Side-chain changes in a minibinder against an FTP domain-containing protein

The target is an FTP domain-containing protein from Oxalobacteraceae, or possibly one domain of it.

Target sequence: MVACGKAVETRSSDVPERHSSLNREAEFELTTEQFANAFNAASRAYGQSFKINKVEVQHGPIHDYFQHTFPSGISLTAAVSKDTGHITSVTALVAEHGAATESRNNVIAISEVVAAAVNPRMSQGKTTELVQDMLREVSTSQDAGKFPQRFINNVRYVLRSGSGIGYWWIANPV

Starting binder sequence: SEILRKLKYIASIYAIAILHYYRNVGKASHDKYIDFFVPLFPPEYGELAKELLKKYIEELKAQ

Modelled complex:
């Protein structure tokens, strides 16, 4: 829609639009219930056992949120707009425990399911390629300030990892 | 002021995730997780981002 008259900046992470002034933040077009349903459907499609049975939204300082913990040190946090009830961010976290192969499989699994839930236009093949490419990139980087990110269909994906911290898969609308 | 608003928005999202991880999964201190997320902010706002993350984590803990 409206573009800034000047190239305000070359920000690979934002730009779609605004509403009342420039105060509006991007949101997924998913309510908490719609996200949970999409997540559960994606989980089944990828042969995973993740399931969000109940969404209990809690108050936060700027966003509301809900959280869910899965077996094997996998957890999910979703931020929720107070104004619209839409999801504004999804973060999946995988603790490092057990065998390294298991942790990597867990990262792939939860990251693919989240990506599919928030970006249904990506095929499974492209979703898998996205996640595996980013995991390979994060696994070869030692620079704390350098991390893989991708922008696909107005979603910014970030993957971070750190010793003693685990893996963090973040999906934000842009 | 638009920059501050965006920083608050982003910091609030990450604070939620950090606290959840700390409470349920994590073994590291809050400071280690905060430092882990600071590079996701523009470099010139690193100290402000850290302050906002600490602030929002404490607010979440108080509720």
């Amino acid at each position: 829609m409206v573009a800034c008259g000047k190239a305000v900046e070359t920000r690979s992470s934002d730009v779609p639009e605004r509403h009342s002034s420039l105060n509006r933040e991007a949101e997924f077009e998913l309510t908490t219930e719609q996200f949970a349903n999409a997540f559960n459907a994606a989980s089944r499609a990828y042969g995973q056992s993740f399931k969000i049975n109940k969404v209990e939204v809690q108050h936060g300082p700027i966003h509301d949120y809900f959280q869910h913990t899965f077996p094997s040190g996998i957890s999910l946090t979703a931020a929720v707009s107070k104004d619209t009830g839409h999801i504004t961010s999804v973060t999946a976290l995988v603790a490092e425990h057990g065998a390294a192969t298991e942790s990597r499989n867990n990262v792939i699994a939860i990251s693919e399911v989240v990506a599919a839930a928030v970006n249904p236009r990506m095929s499974q093949g492209k979703t898998t390629e996205l996640v595996q490419d980013m995991l390979r990139e994060v696994s070869t980087s030692q620079d704390a300030g350098k991390f893989p990110q991708r922008f696909i269909n107005n979603v910014r994906y970030v993957l971070r990892s750190g010793s003693g911290i685990g893996y963090w898969w973040i999906a934000n609308p842009v | 002021s638009e920059i501050l608003r965006k920083l608050k928005y982003i910091a609030s999202i990450y604070a939620i995730a950090i606290l959840h991880y700390y409470r349920n999964v994590g073994k590291a201190s809050h400071d280690k997780y905060i430092d882990f997320f600071v590079p996701l902010f523009p470099p010139e706002y690193g100290e402000l981002a850290k302050e906002l993350l600490k602030k929002y984590i404490e607010e979440l803990k108080a509720q």

All structures and binding outcomes here are computed predictions, and none comes from an experiment.

The starting design has 63 residues in three helices and lies across the target's strands and nearby loops. Helix 1 sets Tyr9, Ser12 and Ile13 beside target His63, Ile16 and His20 beside target Gln67, and Tyr21 against target Leu93, Ala95, Ile165 and Trp168. Helix 2 brings Tyr33, Phe36 and Phe37 to the same tryptophan, while helix 3 rests Tyr56 and Leu60 on target Pro61.

Each mutant is made from, and compared with, the baseline, meaning the best design so far. Residues belong to the binder unless marked as the target's.

1. Problem: Compare the S12F/H20G mutant with the baseline: which is predicted to bind more tightly? Solution: The baseline is, so it stays. Ser12 hydrogen-bonds to target His63, whereas Phe12 has no hydroxyl and lies against target Gly60, Pro61 and Tyr65. Gly20 gives up the hydrogen bond from His20 to target Gln67. Either lost polar contact could account for the decline.

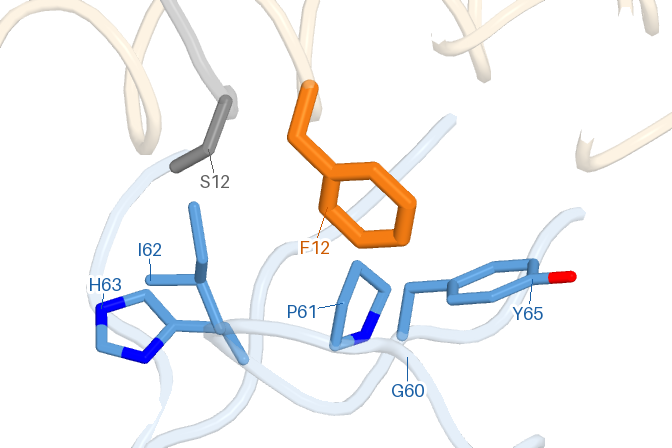
S12F beside target Pro61, Ile62, His63 and Tyr65, with the old side chain gray, the new one orange and target residues blue. Only one of the repeated predictions is pictured each time, with dashes for its possible hydrogen bonds; the text goes by what most predictions agree on, which may be fewer bonds.

2. Problem: In what direction, if any, would K8I/I18D move predicted binding? Solution: Sharply downward, and neither change is kept. Lys8 and Ile18, both in helix 1, only graze target Ile62 and Trp168, respectively. The mutant cannot be placed reliably on the target, so its contacts offer no explanation. A charged aspartate in place of hydrophobic Ile18 may disturb the binder's own packing, but K8I could also contribute.

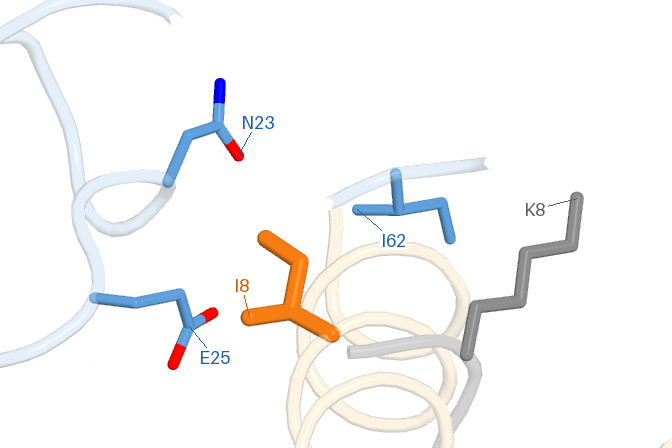
K8I near target Asn23, Glu25 and Ile62, with the mutant overlaid on the baseline's pose.

3. Problem: Does the K6R mutant lose or gain predicted affinity relative to the baseline? Solution: Neither, and Lys6 stays. This helix 1 lysine hardly reaches target Glu25, while Arg6 lies against it and forms a salt bridge. The new pairing brings no evident benefit, perhaps because water competes well for charged groups at the edge of an interface.

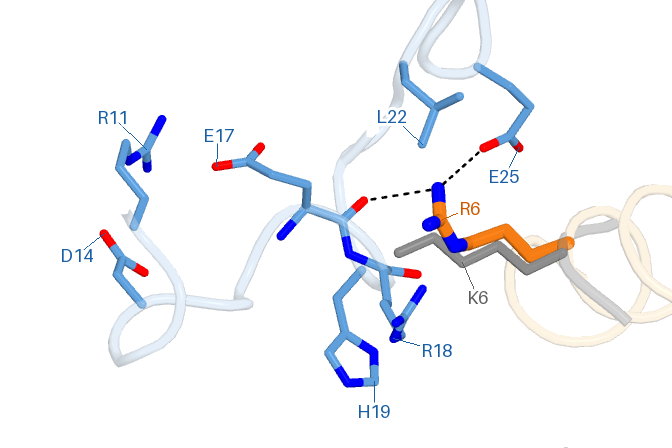
K6R with target Arg18, Leu22 and Glu25.

4. Problem: Which is expected to bind more tightly, the E2D/Y33Q mutant or the baseline? Solution: Neither; they look equivalent, and the baseline stands. Position 2 only brushes target Asn23 with either acid. In helix 2, Tyr33 meets target Ile165 and Trp168, while Gln33 keeps only the tryptophan. The aromatic ring at position 33 therefore seems dispensable here.

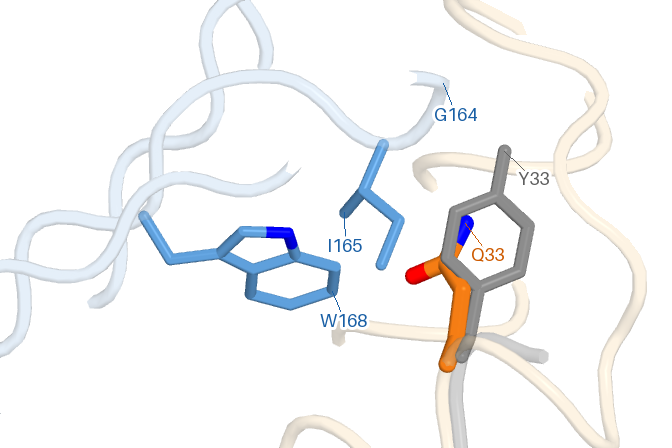
Y33Q with target Gly164, Ile165 and Trp168.

5. Problem: In what direction, if any, would I13T move modelled binding? Solution: Upward by a large margin, making this mutant the baseline. In helix 1, Ile13 presses on target His63 and Ser89, which the smaller Thr13 only skims. Elsewhere, His20 gains a hydrogen bond to target Ser75 and contact with target Thr77, although Arg5 loses its salt bridge to target Glu25 and Ile16 its backbone hydrogen bond to target Gln67. A smaller, more polar side chain may suit these polar neighbours and let the helix settle better.

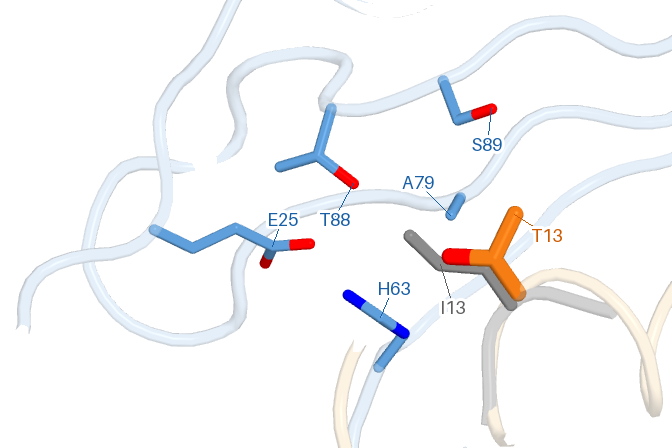
I13T with target Glu25, His63, Ala79 and Ser89.

6. Problem: Can you tell whether the F37K/Y56M mutant loses or gains predicted affinity? Solution: It loses affinity in the prediction and is set aside. Phe37 in helix 2 leans on target Trp168, but Lys37 finds no lasting partner. In helix 3, Met56 retains little of the contact between Tyr56 and target Ile62. Poorer hydrophobic packing at either site is a plausible cause.

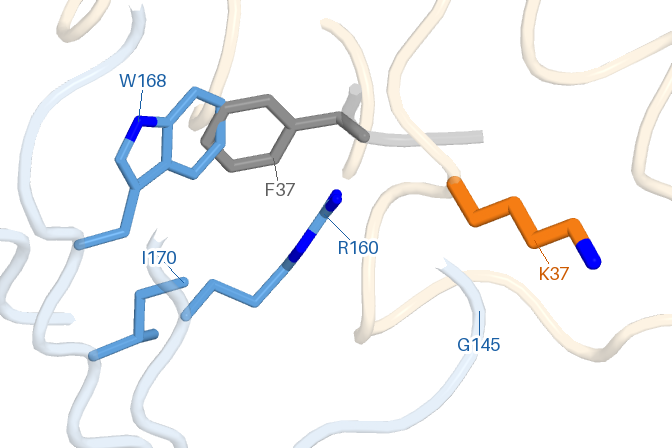
F37K with target Arg160, Trp168 and Ile170.

7. Problem: Compare the I10K/K27E mutant with the baseline: which is computed to bind more tightly? Solution: The mutant is, and both changes join I13T in the baseline. Ile10 in helix 1 has no stable target contact, and Lys10 sits near target Arg156, a like charge. Loop position 27 has no regular partner before or after. Phe37 gains contact with target Ile170, but the contacts do not readily explain the improvement, and neither change can be credited alone.

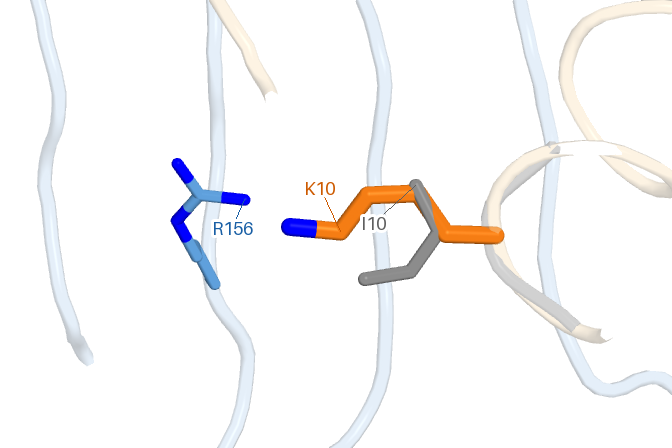
I10K with target Arg156.

8. Problem: Which way, if at all, would I16Y/E59W shift predicted binding? Solution: Far downward, so the baseline holds. Ile16 in helix 1 fits against target Tyr65, Thr77 and Ala79. Tyr16 meets target His63 and Tyr65 instead, and despite a backbone hydrogen bond from it to target Gln67, His20 loses its bond to target Ser75. Position 59 in helix 3 touches target Pro61 either way. The bulky tyrosine may unseat helix 1, though its effect is not isolated.

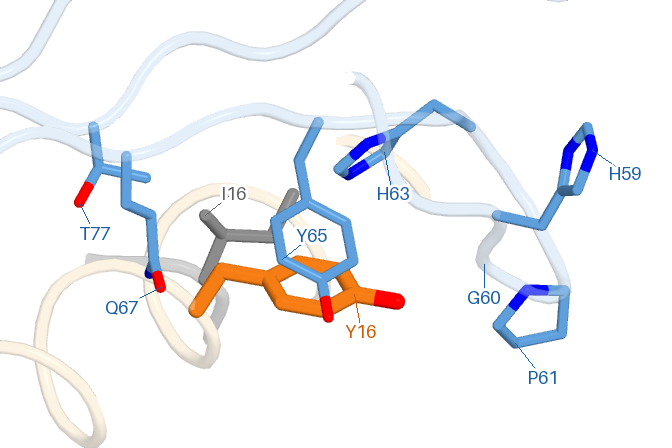
I16Y with target His63, Tyr65, Gln67 and Thr77.

9. Problem: Is the A17Q/Y21F mutant expected to lose or gain affinity? Solution: A large loss is predicted, and both changes are dropped. Ala17 in helix 1 nestles against target Thr91 and Trp168. Gln17 hydrogen-bonds to that threonine but leaves the tryptophan, and neighbouring Tyr14 and Ile16 lose packing. Phe21 keeps the ring contacts of Tyr21 but cannot hydrogen-bond to the backbone of target Ile165. Crowding at 17 or the missing hydroxyl could be responsible; this pair alone cannot separate them.

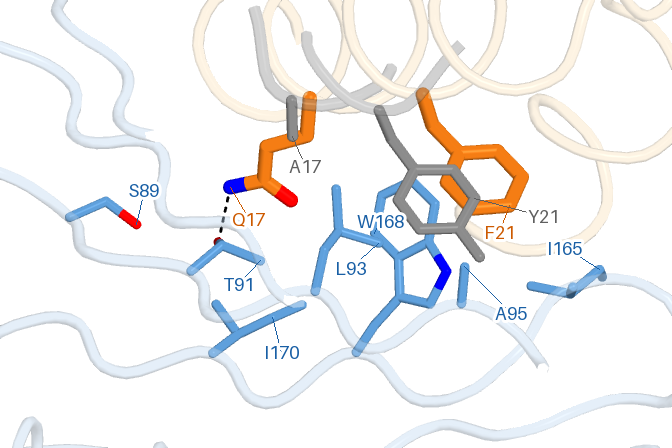
A17Q/Y21F with target Thr91, Leu93, Ile165 and Trp168.

10. Problem: Compare the F36T mutant with the baseline: which has the tighter predicted binding? Solution: Neither; they look alike, and Phe36 stays. From helix 2, its ring spreads over target Arg160, Ser161, Ile165 and Trp168, while Thr36 rests only on the isoleucine. Both make a backbone hydrogen bond to target Arg160. That bond needs no particular side chain, which may explain the tolerance.

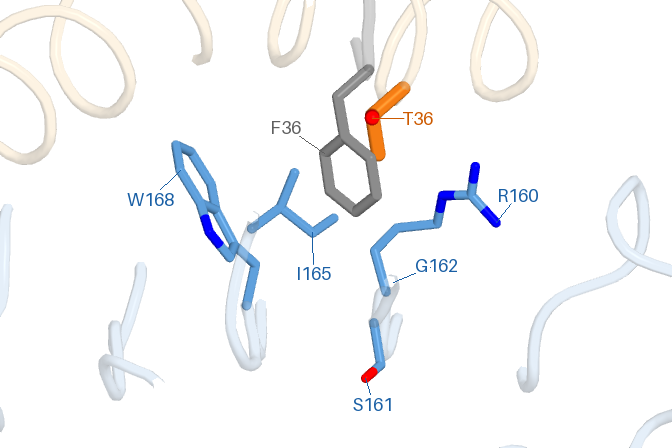
F36T with target Arg160, Ser161, Ile165 and Trp168.

11. Problem: In what direction, if any, would A17G/Y21F move computed binding? Solution: It stays put, as does the baseline. Gly17 gives up the close fit of Ala17 against target Thr91 and Trp168. Phe21 again preserves the ring contacts without the hydrogen bond. Since Y21F is tolerated here, the large loss in mutant 9 probably stems from fitting glutamine into a small space.

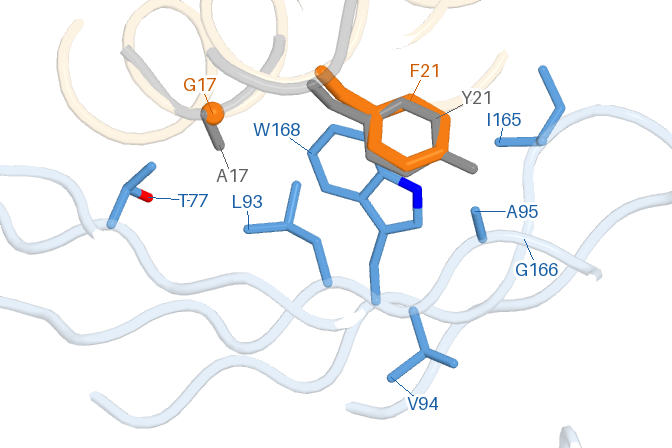
A17G/Y21F with target Thr77, Leu93, Ala95, Ile165 and Trp168.

12. Problem: Does the Y9H mutant lose or gain modelled affinity? Solution: There is neither gain nor loss, and Tyr9 is retained. Both residues reach from helix 1 to target Glu25, Ile62 and His63. The smaller histidine ring seems to cover this patch about as well as tyrosine does.

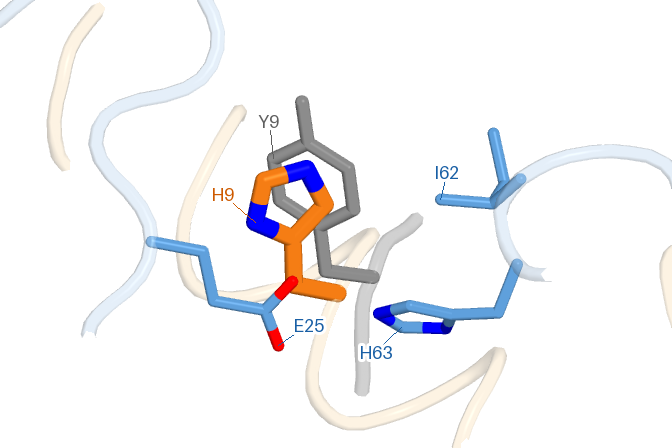
Y9H with target Glu25, Ile62 and His63.

13. Problem: Between the Y14E/Y33E mutant and the baseline, which is predicted to hold the target more tightly? Solution: The baseline, which carries on. Tyr14 in helix 1 touches target Ile170, whereas Glu14 has no persistent contact. Glu33 keeps target Ile165 but loses target Trp168. Carboxylates are costly to remove from water and probably suit this hydrophobic surface poorly, though the share of each change is unknown.

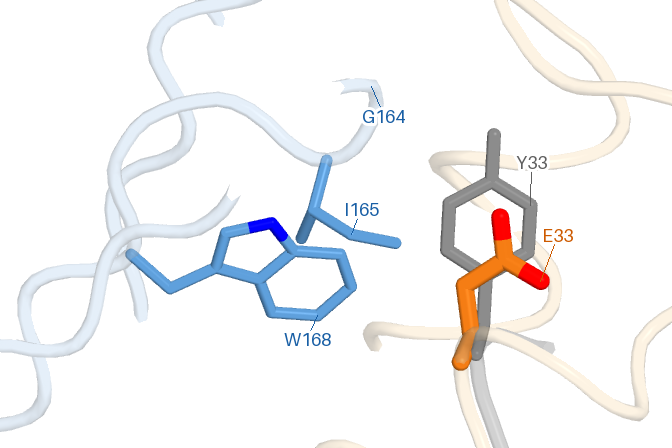
Y33E with target Gly164, Ile165 and Trp168.

14. Problem: Which way, if at all, would A17G alone move predicted binding? Solution: Neither way, so Ala17 remains. Alanine sits against target Thr91 and Trp168, while glycine makes only glancing contact with target Thr77, Leu93 and Trp168. Taken with mutants 9 and 11, this suggests that being small matters more here than the packing a methyl group supplies.

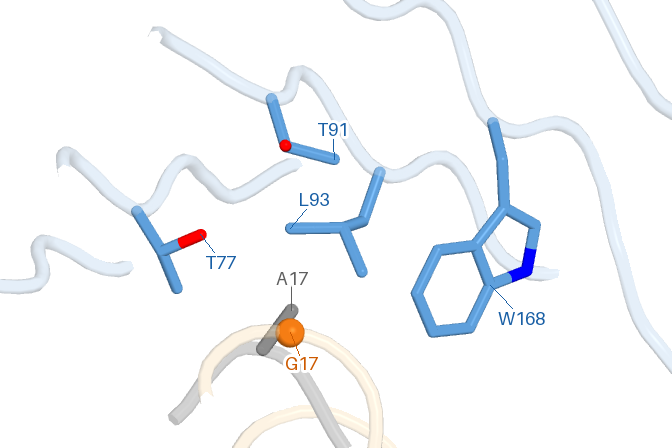
A17G with target Thr77, Thr91, Leu93 and Trp168.

15. Problem: Can you say whether the Y9K/H20N mutant loses or gains predicted affinity? Solution: Predicted affinity falls, and neither change is kept. Lys9 retains the partners of Tyr9. His20, however, hydrogen-bonds to target Gln67 and Ser75 and touches target Thr77, while Asn20 merely rests against the glutamine. Losing those bonds is the likelier cause, consistent with mutant 1, although neither mutant changes position 20 alone.

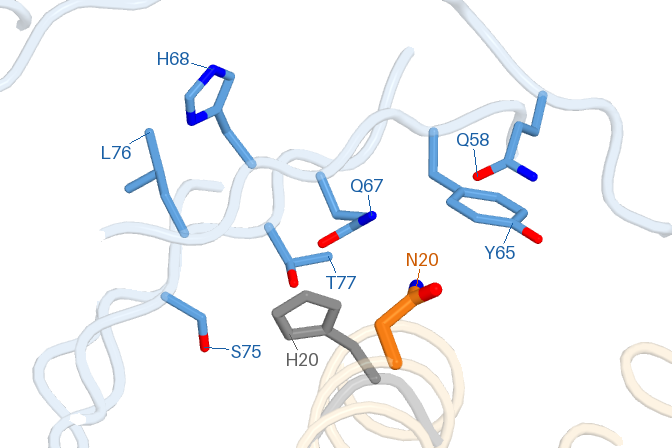
H20N with target Gln67, Ser75 and Thr77.

16. Problem: Compare the Y14Q/N24R mutant with the baseline: which is modelled to bind more tightly? Solution: Neither, and the baseline is unchanged. Gln14 loosens the contact of Tyr14 with target Ile170. Late in helix 1, Asn24 hydrogen-bonds to target Thr69, whereas Arg24 lies along target Thr69 and Gly73 and bonds to the backbone of target Phe70 and Ile74. A gain may offset a loss, or both changes may matter little.

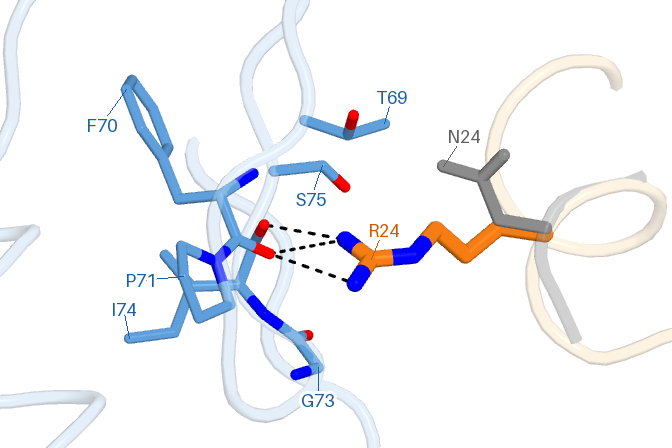
N24R with target Thr69, Phe70, Gly73 and Ile74.

17. Problem: In what direction, if any, would F37V/E59K move expected binding? Solution: It stays level, and the changes are not adopted. Phe37 touches target Trp168 and Ile170, while Val37 keeps only the tryptophan. Position 59 meets target Pro61 whichever charge it carries. A smaller nonpolar residue seems sufficient at 37, and the proline contact probably uses the carbon portion of side chain 59.

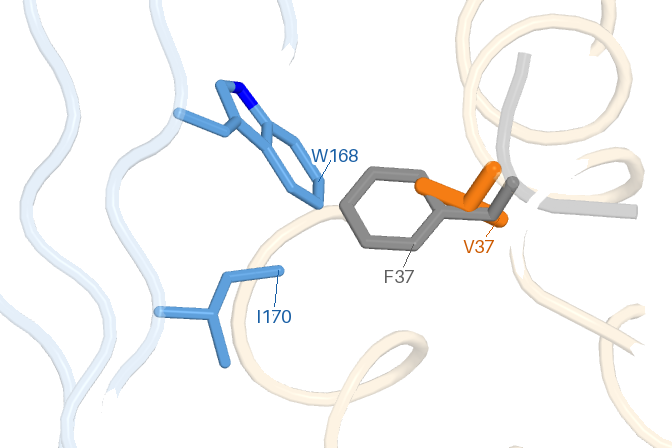
F37V with target Trp168 and Ile170.

18. Problem: Does the F36H/E59I mutant lose or gain computed affinity? Solution: It does neither, so the baseline continues. His36 keeps the backbone hydrogen bond to target Arg160 and adds a side-chain bond to it, but lacks the contact of Phe36 with target Trp168. Ile59, like Glu59, touches target Pro61. Both positions appear to accept varied chemistry.

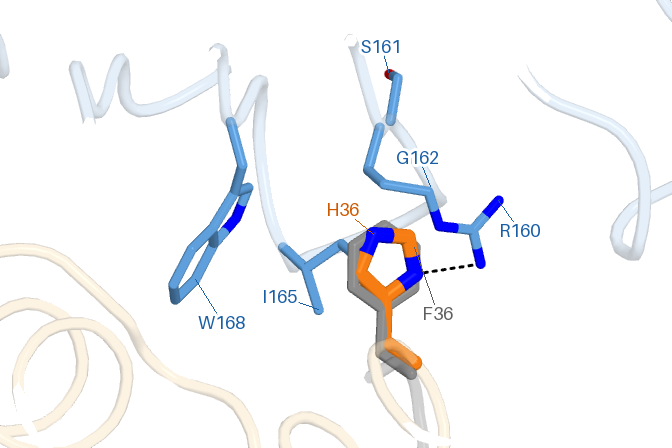
F36H with target Arg160, Ser161, Ile165 and Trp168.

19. Problem: Compare the H30I/F37A mutant with the baseline: which is predicted to bind more tightly? Solution: The mutant is, and it becomes the baseline. Position 30 in helix 2 has no sustained target contact with either residue. Ala37 keeps target Trp168 but gives up target Ile170. Farther away, His20 gains contact with target His68 and a hydrogen bond to target Thr69, while Ile16, Ala17 and Tyr21 shed some packing. The helices may settle differently, but the two changes cannot be separated.

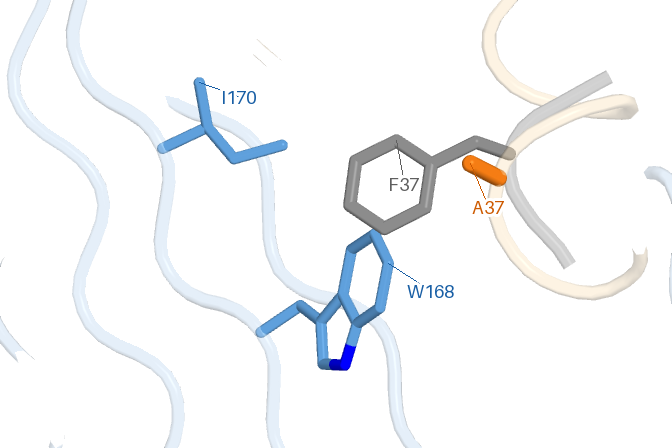
F37A with target Trp168 and Ile170.

The best design overall is mutant 19, which carries I10K/I13T/K27E/H30I/F37A. It is predicted to bind far better than the start, and its interface is modelled with confidence.

Final binder sequence: SEILRKLKYKASTYAIAILHYYRNVGEASIDKYIDFAVPLFPPEYGELAKELLKKYIEELKAQ

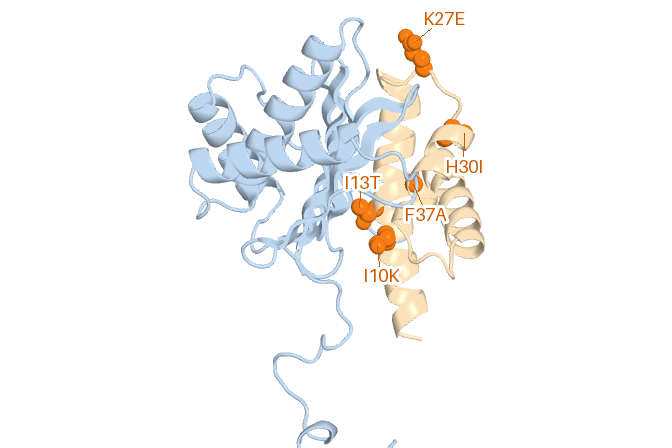
The whole final complex, with the target pale blue, the binder pale orange and side chains that differ from the start as orange spheres.

The predictions favor a binder whose first helix fits closely against the target's strands. Threonine in place of isoleucine at 13 is the only gain traced to a single change. Position 17 appears to need a small residue, alanine or glycine, and position 16 suits isoleucine against target Tyr65 and Thr77. Histidine at 20 supplies hydrogen bonds to target Thr69 and Ser75, while an aromatic ring at 21, with or without a hydroxyl, covers target Leu93 and Ala95.

Helix 2 covers target Arg160, Ile165 and Trp168 with more freedom. Position 36 hydrogen-bonds through its backbone and accepts several side chains, position 33 accepts tyrosine or glutamine, and position 37 suits a nonpolar residue as small as alanine. Helix 3 adds Tyr56 against target Ile62 and Leu60 against target Pro61 and Tyr65. I10K/K27E and H30I/F37A are supported only as pairs.

The predictions argue against bulkier residues at 16 and 17, replacing His20, and placing charges at 14, 18, 33 or 37 near the hydrophobic patch around target Trp168, though each warning is inferred from paired changes. Overall, they favor a good fit over simply adding contacts.